The target was a replication initiation factor domain-containing protein from Enterobacteriaceae, possibly a single domain of it. Its site comprised a β-strand near the N-terminus, neighbouring strands and loops, and one face of a helix.

Target sequence: MTRVDSAHDVDKPGAWDELLGICLDVKREFRLKGDKRGDWDDFPEDGRTLYLGAPSSPIKARLYEKGKQPEYRQAGKPDWTRLELQISPQK

Starting 92-residue minibinder: MSARERARRALLRKIKAALIRIGRSMGIRISADIRMKSLKNGRVTYDITLTDKDDPSKTSTFSLSFMEDDPEAIGLIGKNLRFFVIFFKRFQ

Folding the sequences together gives this model.
Amino acid sequence: MTRVDSAHDVDKPGAWDELLGICLDVKREFRLKGDKRGDWDDFPEDGRTLYLGAPSSPIKARLYEKGKQPEYRQAGKPDWTRLELQISPQK
Amino acid sequence: MSARERARRALLRKIKAALIRIGRSMGIRISADIRMKSLKNGRVTYDITLTDKDDPSKTSTFSLSFMEDDPEAIGLIGKNLRFFVIFFKRFQ
């Protein structure tokens, strides 16, 4: 299946908020469906994830607090945020 | 040098030129450095580092990955490159 993948990692204070703002602009511009994972309200230490694009969408994204995932939490990088983007043919 | 290596170099030149052109259209002067991170089972991964020529401390690295022998994938790369410049400009 034809697909071009890309990723961007940022490890600095405020990375989630800055990348989230950009992702929400992309969501609005391309009218992408969104799905939130993680408890954005009650358990911020567990890490947040935003999925953009339905499974069939030619543009899909995943934004997540990678430094808060269980396997990376001990690395001491709580601000580490990763954006993954997947572009597929539009058909 | 092989035909495949020539095609790779030609593609990387086109990617650099496209990034610079996209940056110019958005009002930023950028330079791009591209390094192959891996090539496995026909899937290539490049690390692309963008730098603001007017402020070299402003830099970002993006990865780009696709099946090298898929001509349809080559046609899609432009969309990823546009997003890289958007994120680079907006994140600063």
């Amino acid at each position: 299946m034809t697909r071009v993948d890309s990723a961007h990692d940022v490890d600095k204070p405020g990375a989630w908020d800055e990348l989230l703002g950009i992702c929400l602009d992309v969501k609005r511009e391309f009218r992408l469906k969104g799905d939130k994972r993680g408890d954005w309200d009650d358990f911020p230490e567990d890490g947040r994830t935003l999925y953009l694009g339905a499974p069939s969408s030619p543009i899909k994204a995943r934004l997540y607090e990678k430094g808060k995932q269980p396997e990376y939490r001990q690395a001491g990088k709580p601000d580490w945020t990763r954006l993954e983007l997947q572009i597929s043919p539009q058909k | 040098m092989s035909a495949r290596e020539r095609a790779r170099r030609a593609l990387l030149r086109k990617i650099k030129a496209a990034l610079i052109r996209i940056g110019r259209s958005m009002g930023i002067r950028i330079s791009a450095d591209i390094r192959m991170k891996s090539l496995k089972n026909g899937r290539v991964t490049y690390d692309i580092t963008l730098t603001d020529k007017d402020d070299p401390s402003k830099t970002s690295t993006f990865s780009l990955s696709f099946m090298e022998d898929d001509p349809e994938a080559i046609g899609l790369i432009g969309k990823n490159l546009r997003f890289f410049v958007i994120f680079f400009k907006r994140f600063q």

All structures and binding effects described here were computed rather than measured. Initially, the binder's third strand paired with target Asp5 and Ala7, while its second helix lay across the target's sheet and helix. Each mutant was made from, and compared with, the best design so far, called the template. Substitutions always refer to the binder.

With T61K, S63I and N80F, predicted binding was far poorer. On the binder's strand, Lys61 lost a backbone hydrogen bond to target His8. On its helix, Phe80 packed more widely than asparagine but gave up a hydrogen bond to target Ser6. A bulky ring may have suited this partly polar spot poorly, although no substitution was isolated.

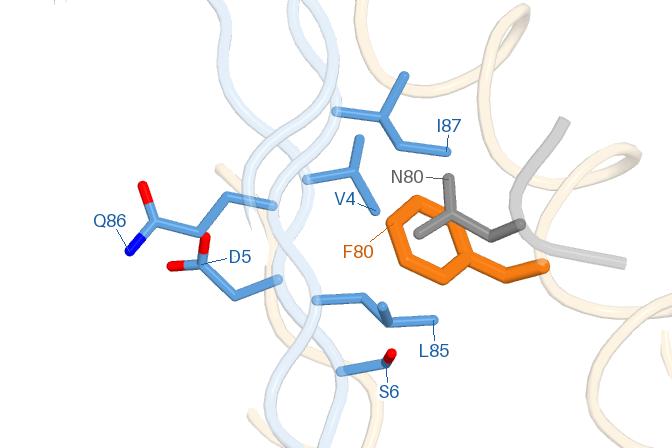
N80F beside target Val4, Ser6, Leu85 and Ile87, with the old side chain gray, the new one orange and target residues blue. In every panel, a dashed line is a polar contact in that particular model; the description keeps to bonds found in a majority of the models.

S65W and F83L together appeared to help modelled binding. Binder Trp65 kept its backbone pairing with target Asp5, added a hydrogen bond to it and packed along Asp5 to Ala7, while binder Arg43 lost its salt bridge to Asp5. On the binder's helix, Leu83 still met target Val26, Phe30 and Leu85, but not Ile87. Broader coverage of the target strand may have contributed, and this mutant became the template.

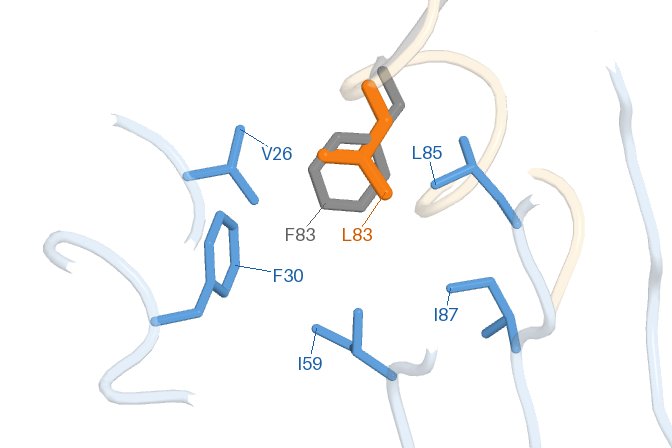
F83L beside target Val26, Phe30, Leu85 and Ile87.

The binder was next changed by F62L and F91L, and predicted binding was impaired. Binder Leu62 packed against target Ser6 instead of His8. In the binder's terminal loop, Leu91 retained target Glu18 and Leu19 but lost Val10 and Ile22, suggesting that leucine could not span the surface the ring had covered.

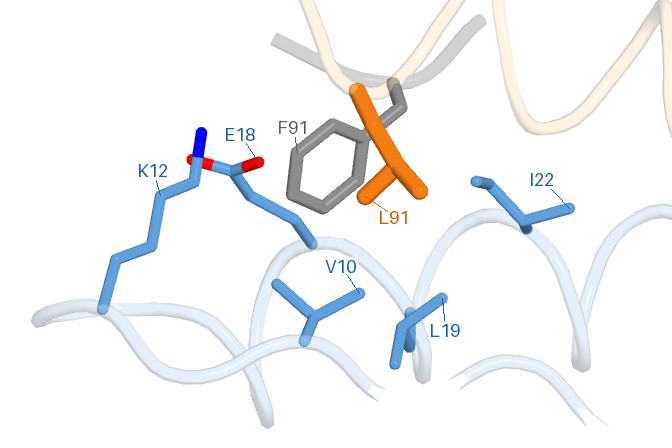
F91L beside target Val10, Lys12, Glu18, Leu19 and Ile22.

Following W65T and A73V, the complex showed greatly impaired computed binding. Binder Thr65 kept only the backbone pairing with target Asp5. In the binder's helix, Val73 reached target Val4, while Glu72 lost target Thr2 and Pro89. Lost packing may have mattered here, but the contacts did not readily explain so large a decline.

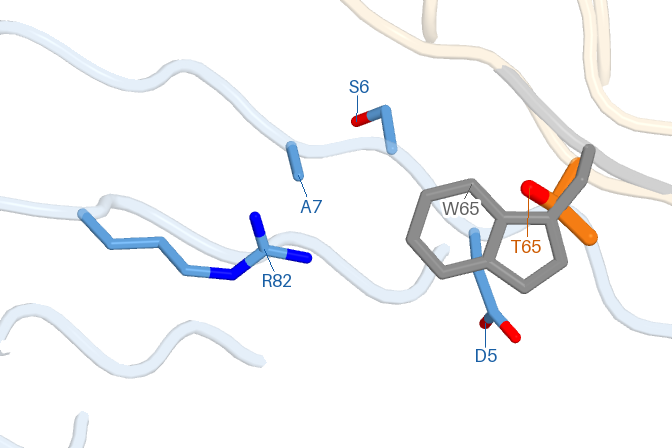
W65T beside target Asp5, Ser6 and Ala7.

The W65S, N80Q and L83F substitutions left predicted affinity about the same. Binder positions 65 and 83 reverted to their starting residues, while the longer Gln80 kept the hydrogen bond to target Ser6 and added others to the backbone of Val4 and Leu85. These bonds may have offset the reversions. The template was retained.

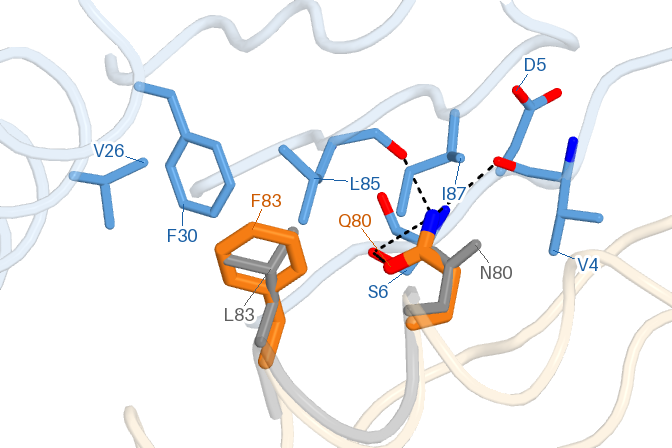
N80Q and L83F beside target Val4, Ser6, Phe30 and Leu85.

Carrying F62W, A73V and F84I, the binder was expected to attach more firmly. Binder Trp62 extended beyond target His8 to Ala7, Leu83 and Leu85, plausibly because the larger indole could reach across the sheet. Binder Val73 met target Val4, Ile84 preserved the contact with target Ser6, and Asn80 gained hydrogen bonds to the target backbone. Credit could not be divided, and all three substitutions entered the template.

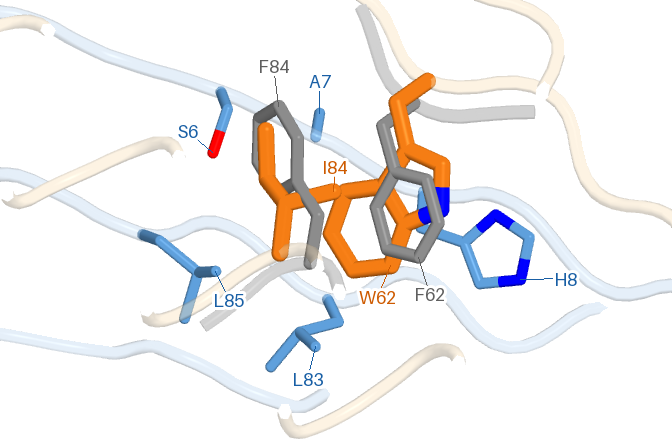
F62W and F84I beside target Ser6, His8, Leu83 and Leu85.

When S63W, I84H and F91I were made, predicted binding was poorer. Binder Trp63 added packing and His84 hydrogen-bonded to target Ser6. However, binder Ile91 no longer reached target Val10 or Lys12, and binder Trp62 lost target Ala7, Leu83 and Leu85. The lost aromatic packing probably outweighed the additions.

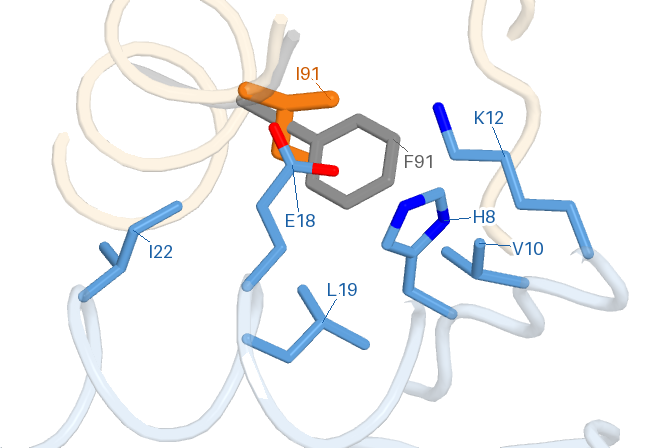
F91I beside target Val10, Lys12, Leu19 and Ile22.

D70S, L76Q and F87V appeared to hurt modelled binding severely, and the binder shifted on the target. Its Leu76 had covered target Val4, Ile87 and nearby loop residues, all of which glutamine abandoned. Its Phe87 had bridged the target's helix (Ile22, Cys23, Val26) and sheet (Leu83, Leu85), a region valine only grazed. The binder's helix had apparently lost hydrophobic anchoring toward both ends.

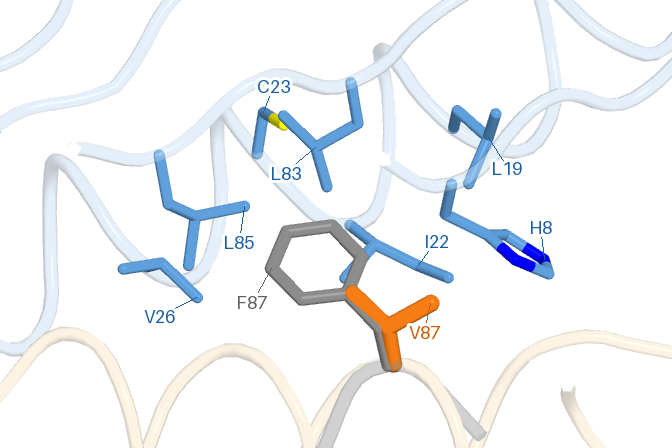
F87V beside target Ile22, Cys23, Val26, Leu83 and Leu85.

The binder was changed by W62Q, I86L and Q92R, with a large predicted impairment. Binder Gln62 hydrogen-bonded to target His8 but relinquished Ala7, Leu83 and Leu85. Binder Leu86 lost target Phe30, and the terminal Arg92 found no stable partner. A polar bond was probably a poor exchange for the indole's nonpolar coverage.

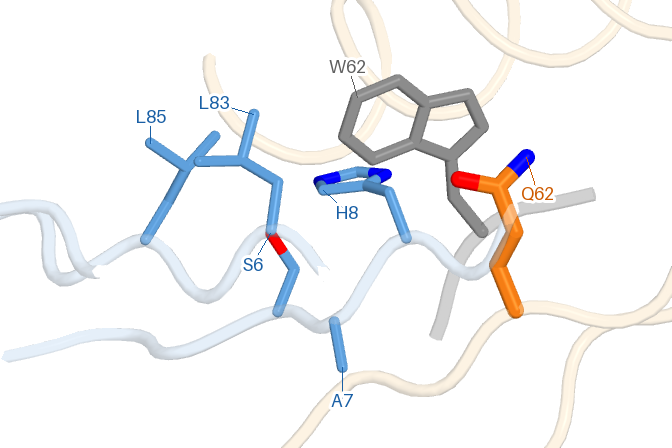
W62Q beside target Ala7, His8, Leu83 and Leu85.

Following F66W, I84V and F87N, computed binding fell sharply. Binder Trp66 still packed against target Val4, but the shorter Val84 scarcely reached target Ser6. Binder Asn87 retained only target Ile22, suggesting that a small polar amide could not fill the hydrophobic space between helix and sheet.

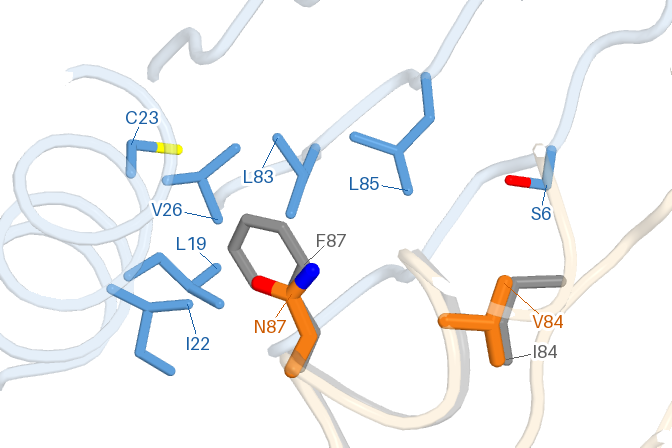
F87N and I84V beside target Ser6, Ile22, Val26 and Leu85.

The F87Y and Q92R substitutions largely spared predicted affinity. Binder Tyr87 lost target Ile22 but kept Cys23, Val26, Leu83 and Leu85, consistent with either aromatic ring serving here. Binder Arg92 formed a salt bridge with target Glu18, perhaps offset by repulsion from target Lys12. Neither substitution was carried forward.

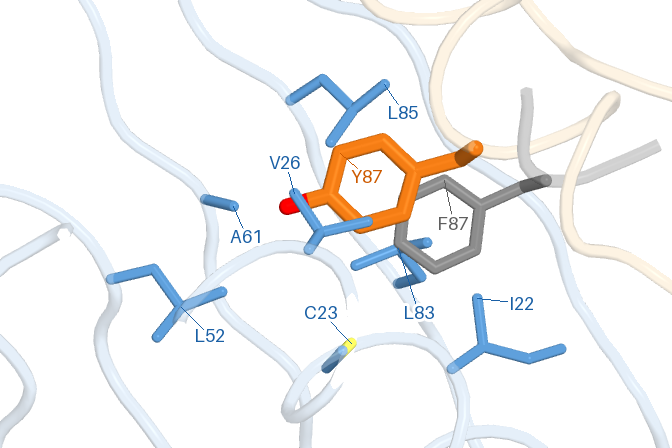
F87Y beside target Cys23, Val26, Leu83 and Leu85.

Carrying W65S and K79R, the binder was expected to attach about as firmly. Binder Arg79 packed against target Ile87 as lysine had. Binder Ser65 lost the indole's packing but kept the strand pairing, and binder Arg43 regained its salt bridge with target Asp5, possibly compensating in this setting. The template stayed unchanged.

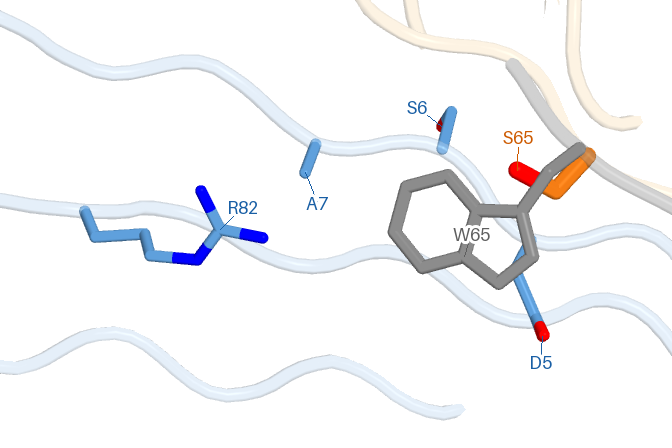
W65S beside target Asp5, Ser6 and Ala7.

With W65T, K79V and N80A, predicted binding was comparable, and the template was kept. Binder Thr65 maintained the strand pairing, and Val79 touched target Ile59 as well as Ile87. Binder Ala80 lost the amide's hydrogen bonds to target Val4, Ser6 and Leu85. Neither those bonds nor Trp65 therefore seemed indispensable, although the new valine contact may have masked a cost.

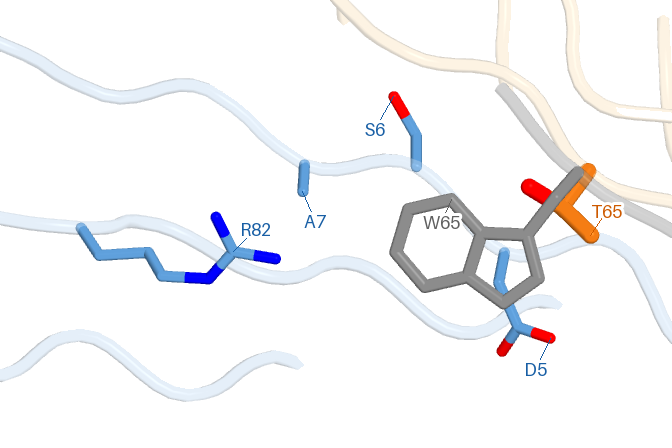
W65T beside target Asp5, Ser6, Ala7 and Arg82.

W62E, W65T and N80P appeared to hurt modelled binding severely. The binder could not be placed reliably, so no contacts could be assigned. On chemical grounds, glutamate would have brought charge toward target Leu83 and Leu85, and proline, lacking a backbone NH, could have disrupted the binder's helix.

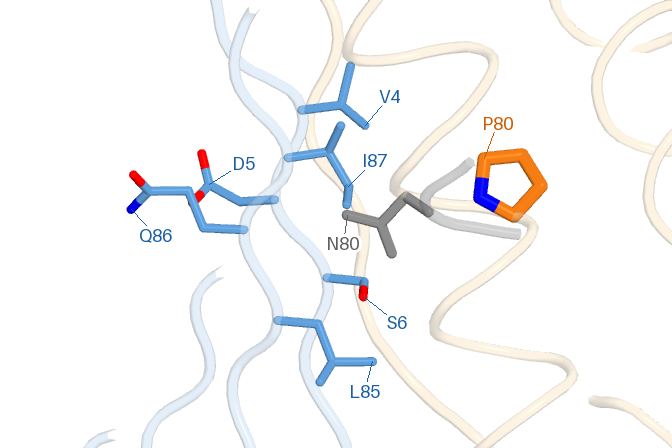
N80P, laid onto the template's pose, beside target Val4, Ser6, Leu85 and Ile87.

The binder was changed by W62V, L76Y and F87Y, and a large predicted impairment followed. Binder Val62 fell short of target Leu83 and Leu85, and Tyr87 also left them, lying instead against target His8, Val10, Leu19 and Ile22. Binder Tyr76 kept leucine's contacts and added a hydrogen bond to the backbone of target Arg3. Because Tyr87 had been tolerated earlier, the smaller residue at 62 was a likelier cause, though Tyr76 could not be excluded.

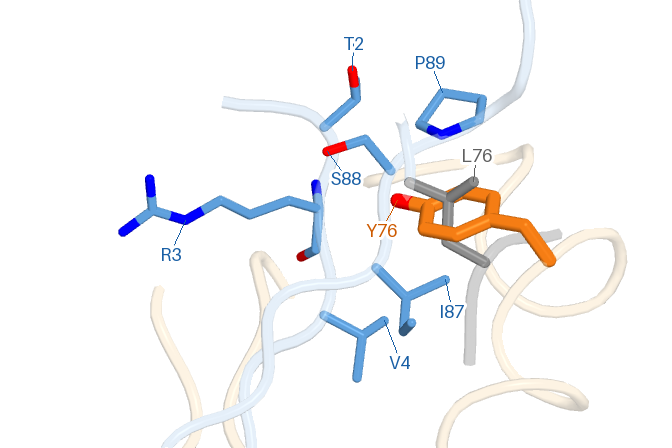
L76Y beside target Arg3, Val4, Ile87 and Pro89.

Following E72H, V73M and Q92H, the complex showed essentially unchanged computed binding. Binder His72, like glutamate, only brushed target Thr2, while Met73 exchanged target Val4 for Thr2 and Arg3. Binder His92 added backbone hydrogen bonds to target Lys12 and Glu18. These peripheral positions seemed permissive, and the template was retained.

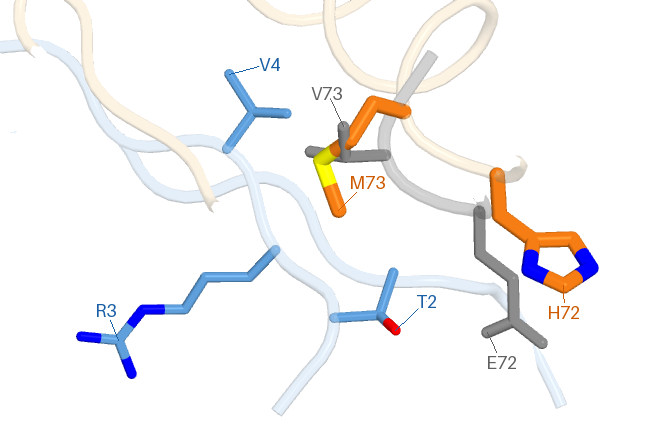
V73M and E72H beside target Thr2, Arg3 and Val4.

The W62S, R90I and F91D substitutions severely compromised predicted affinity. Binder Ser62 offered only a hydrogen bond to target His8, and Ile90 lost arginine's salt bridge with target Glu29. Binder Asp91 made little contact, leaving the patch around target Leu19 and Ile22, where nearby Glu18 might also have disfavored a negative charge. Any of these losses could have contributed.

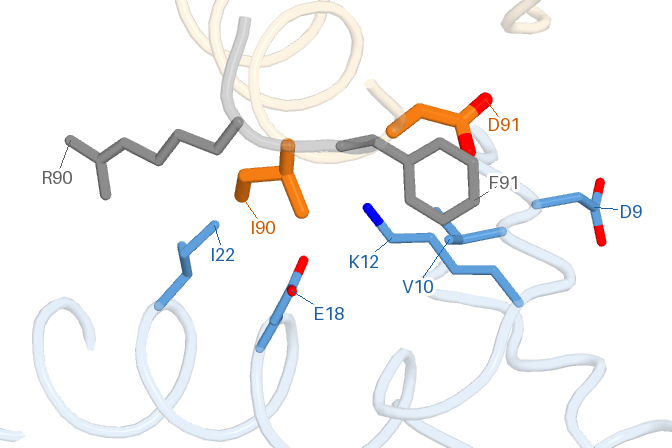
F91D and R90I, with the template laid onto the new pose, beside target Val10, Lys12, Glu18 and Ile22.

The best design carried F62W, S65W, A73V, F83L and F84I. It was predicted to bind far better than the starting design, with a confidently modelled interface.

Final sequence: MSARERARRALLRKIKAALIRIGRSMGIRISADIRMKSLKNGRVTYDITLTDKDDPSKTSTWSLWFMEDDPEVIGLIGKNLRLIVIFFKRFQ

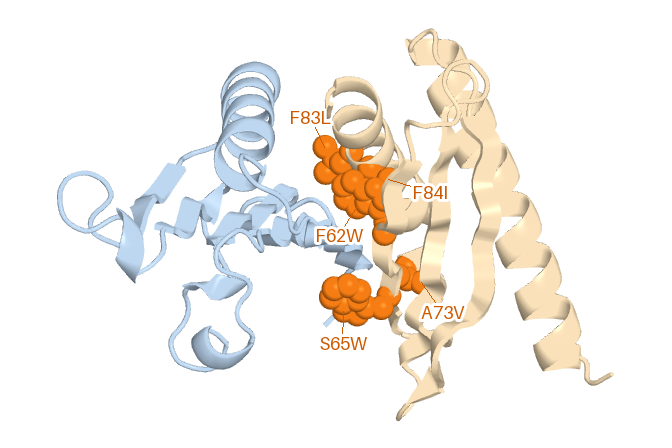
The final complex, with the target pale blue, the binder pale orange and side chains that differ from the start as orange spheres.

Because substitutions came in groups, individual preferences remained inferences. The predictions favored a binder strand paired with target Asp5 and Ala7 through the backbone of positions 65 and 63, supported by large hydrophobic side chains. These were tryptophan at binder position 62, reaching target His8, Leu83 and Leu85; an aromatic ring at 87, between the target's helix and sheet; phenylalanine at 91, spanning target Val10, Leu19 and Ile22; and leucine at 76, over target Val4 and Ile87. An amide at binder position 80 supplied hydrogen bonds, although alanine was tolerated. Binder positions 72, 73, 79 and 92 accepted alternatives, and the value of Trp65 depended on context. The predictions disfavored mutants with smaller or polar non-aromatic residues at 62, 87 or 91, glutamine or tyrosine at 76, and phenylalanine or proline at 80.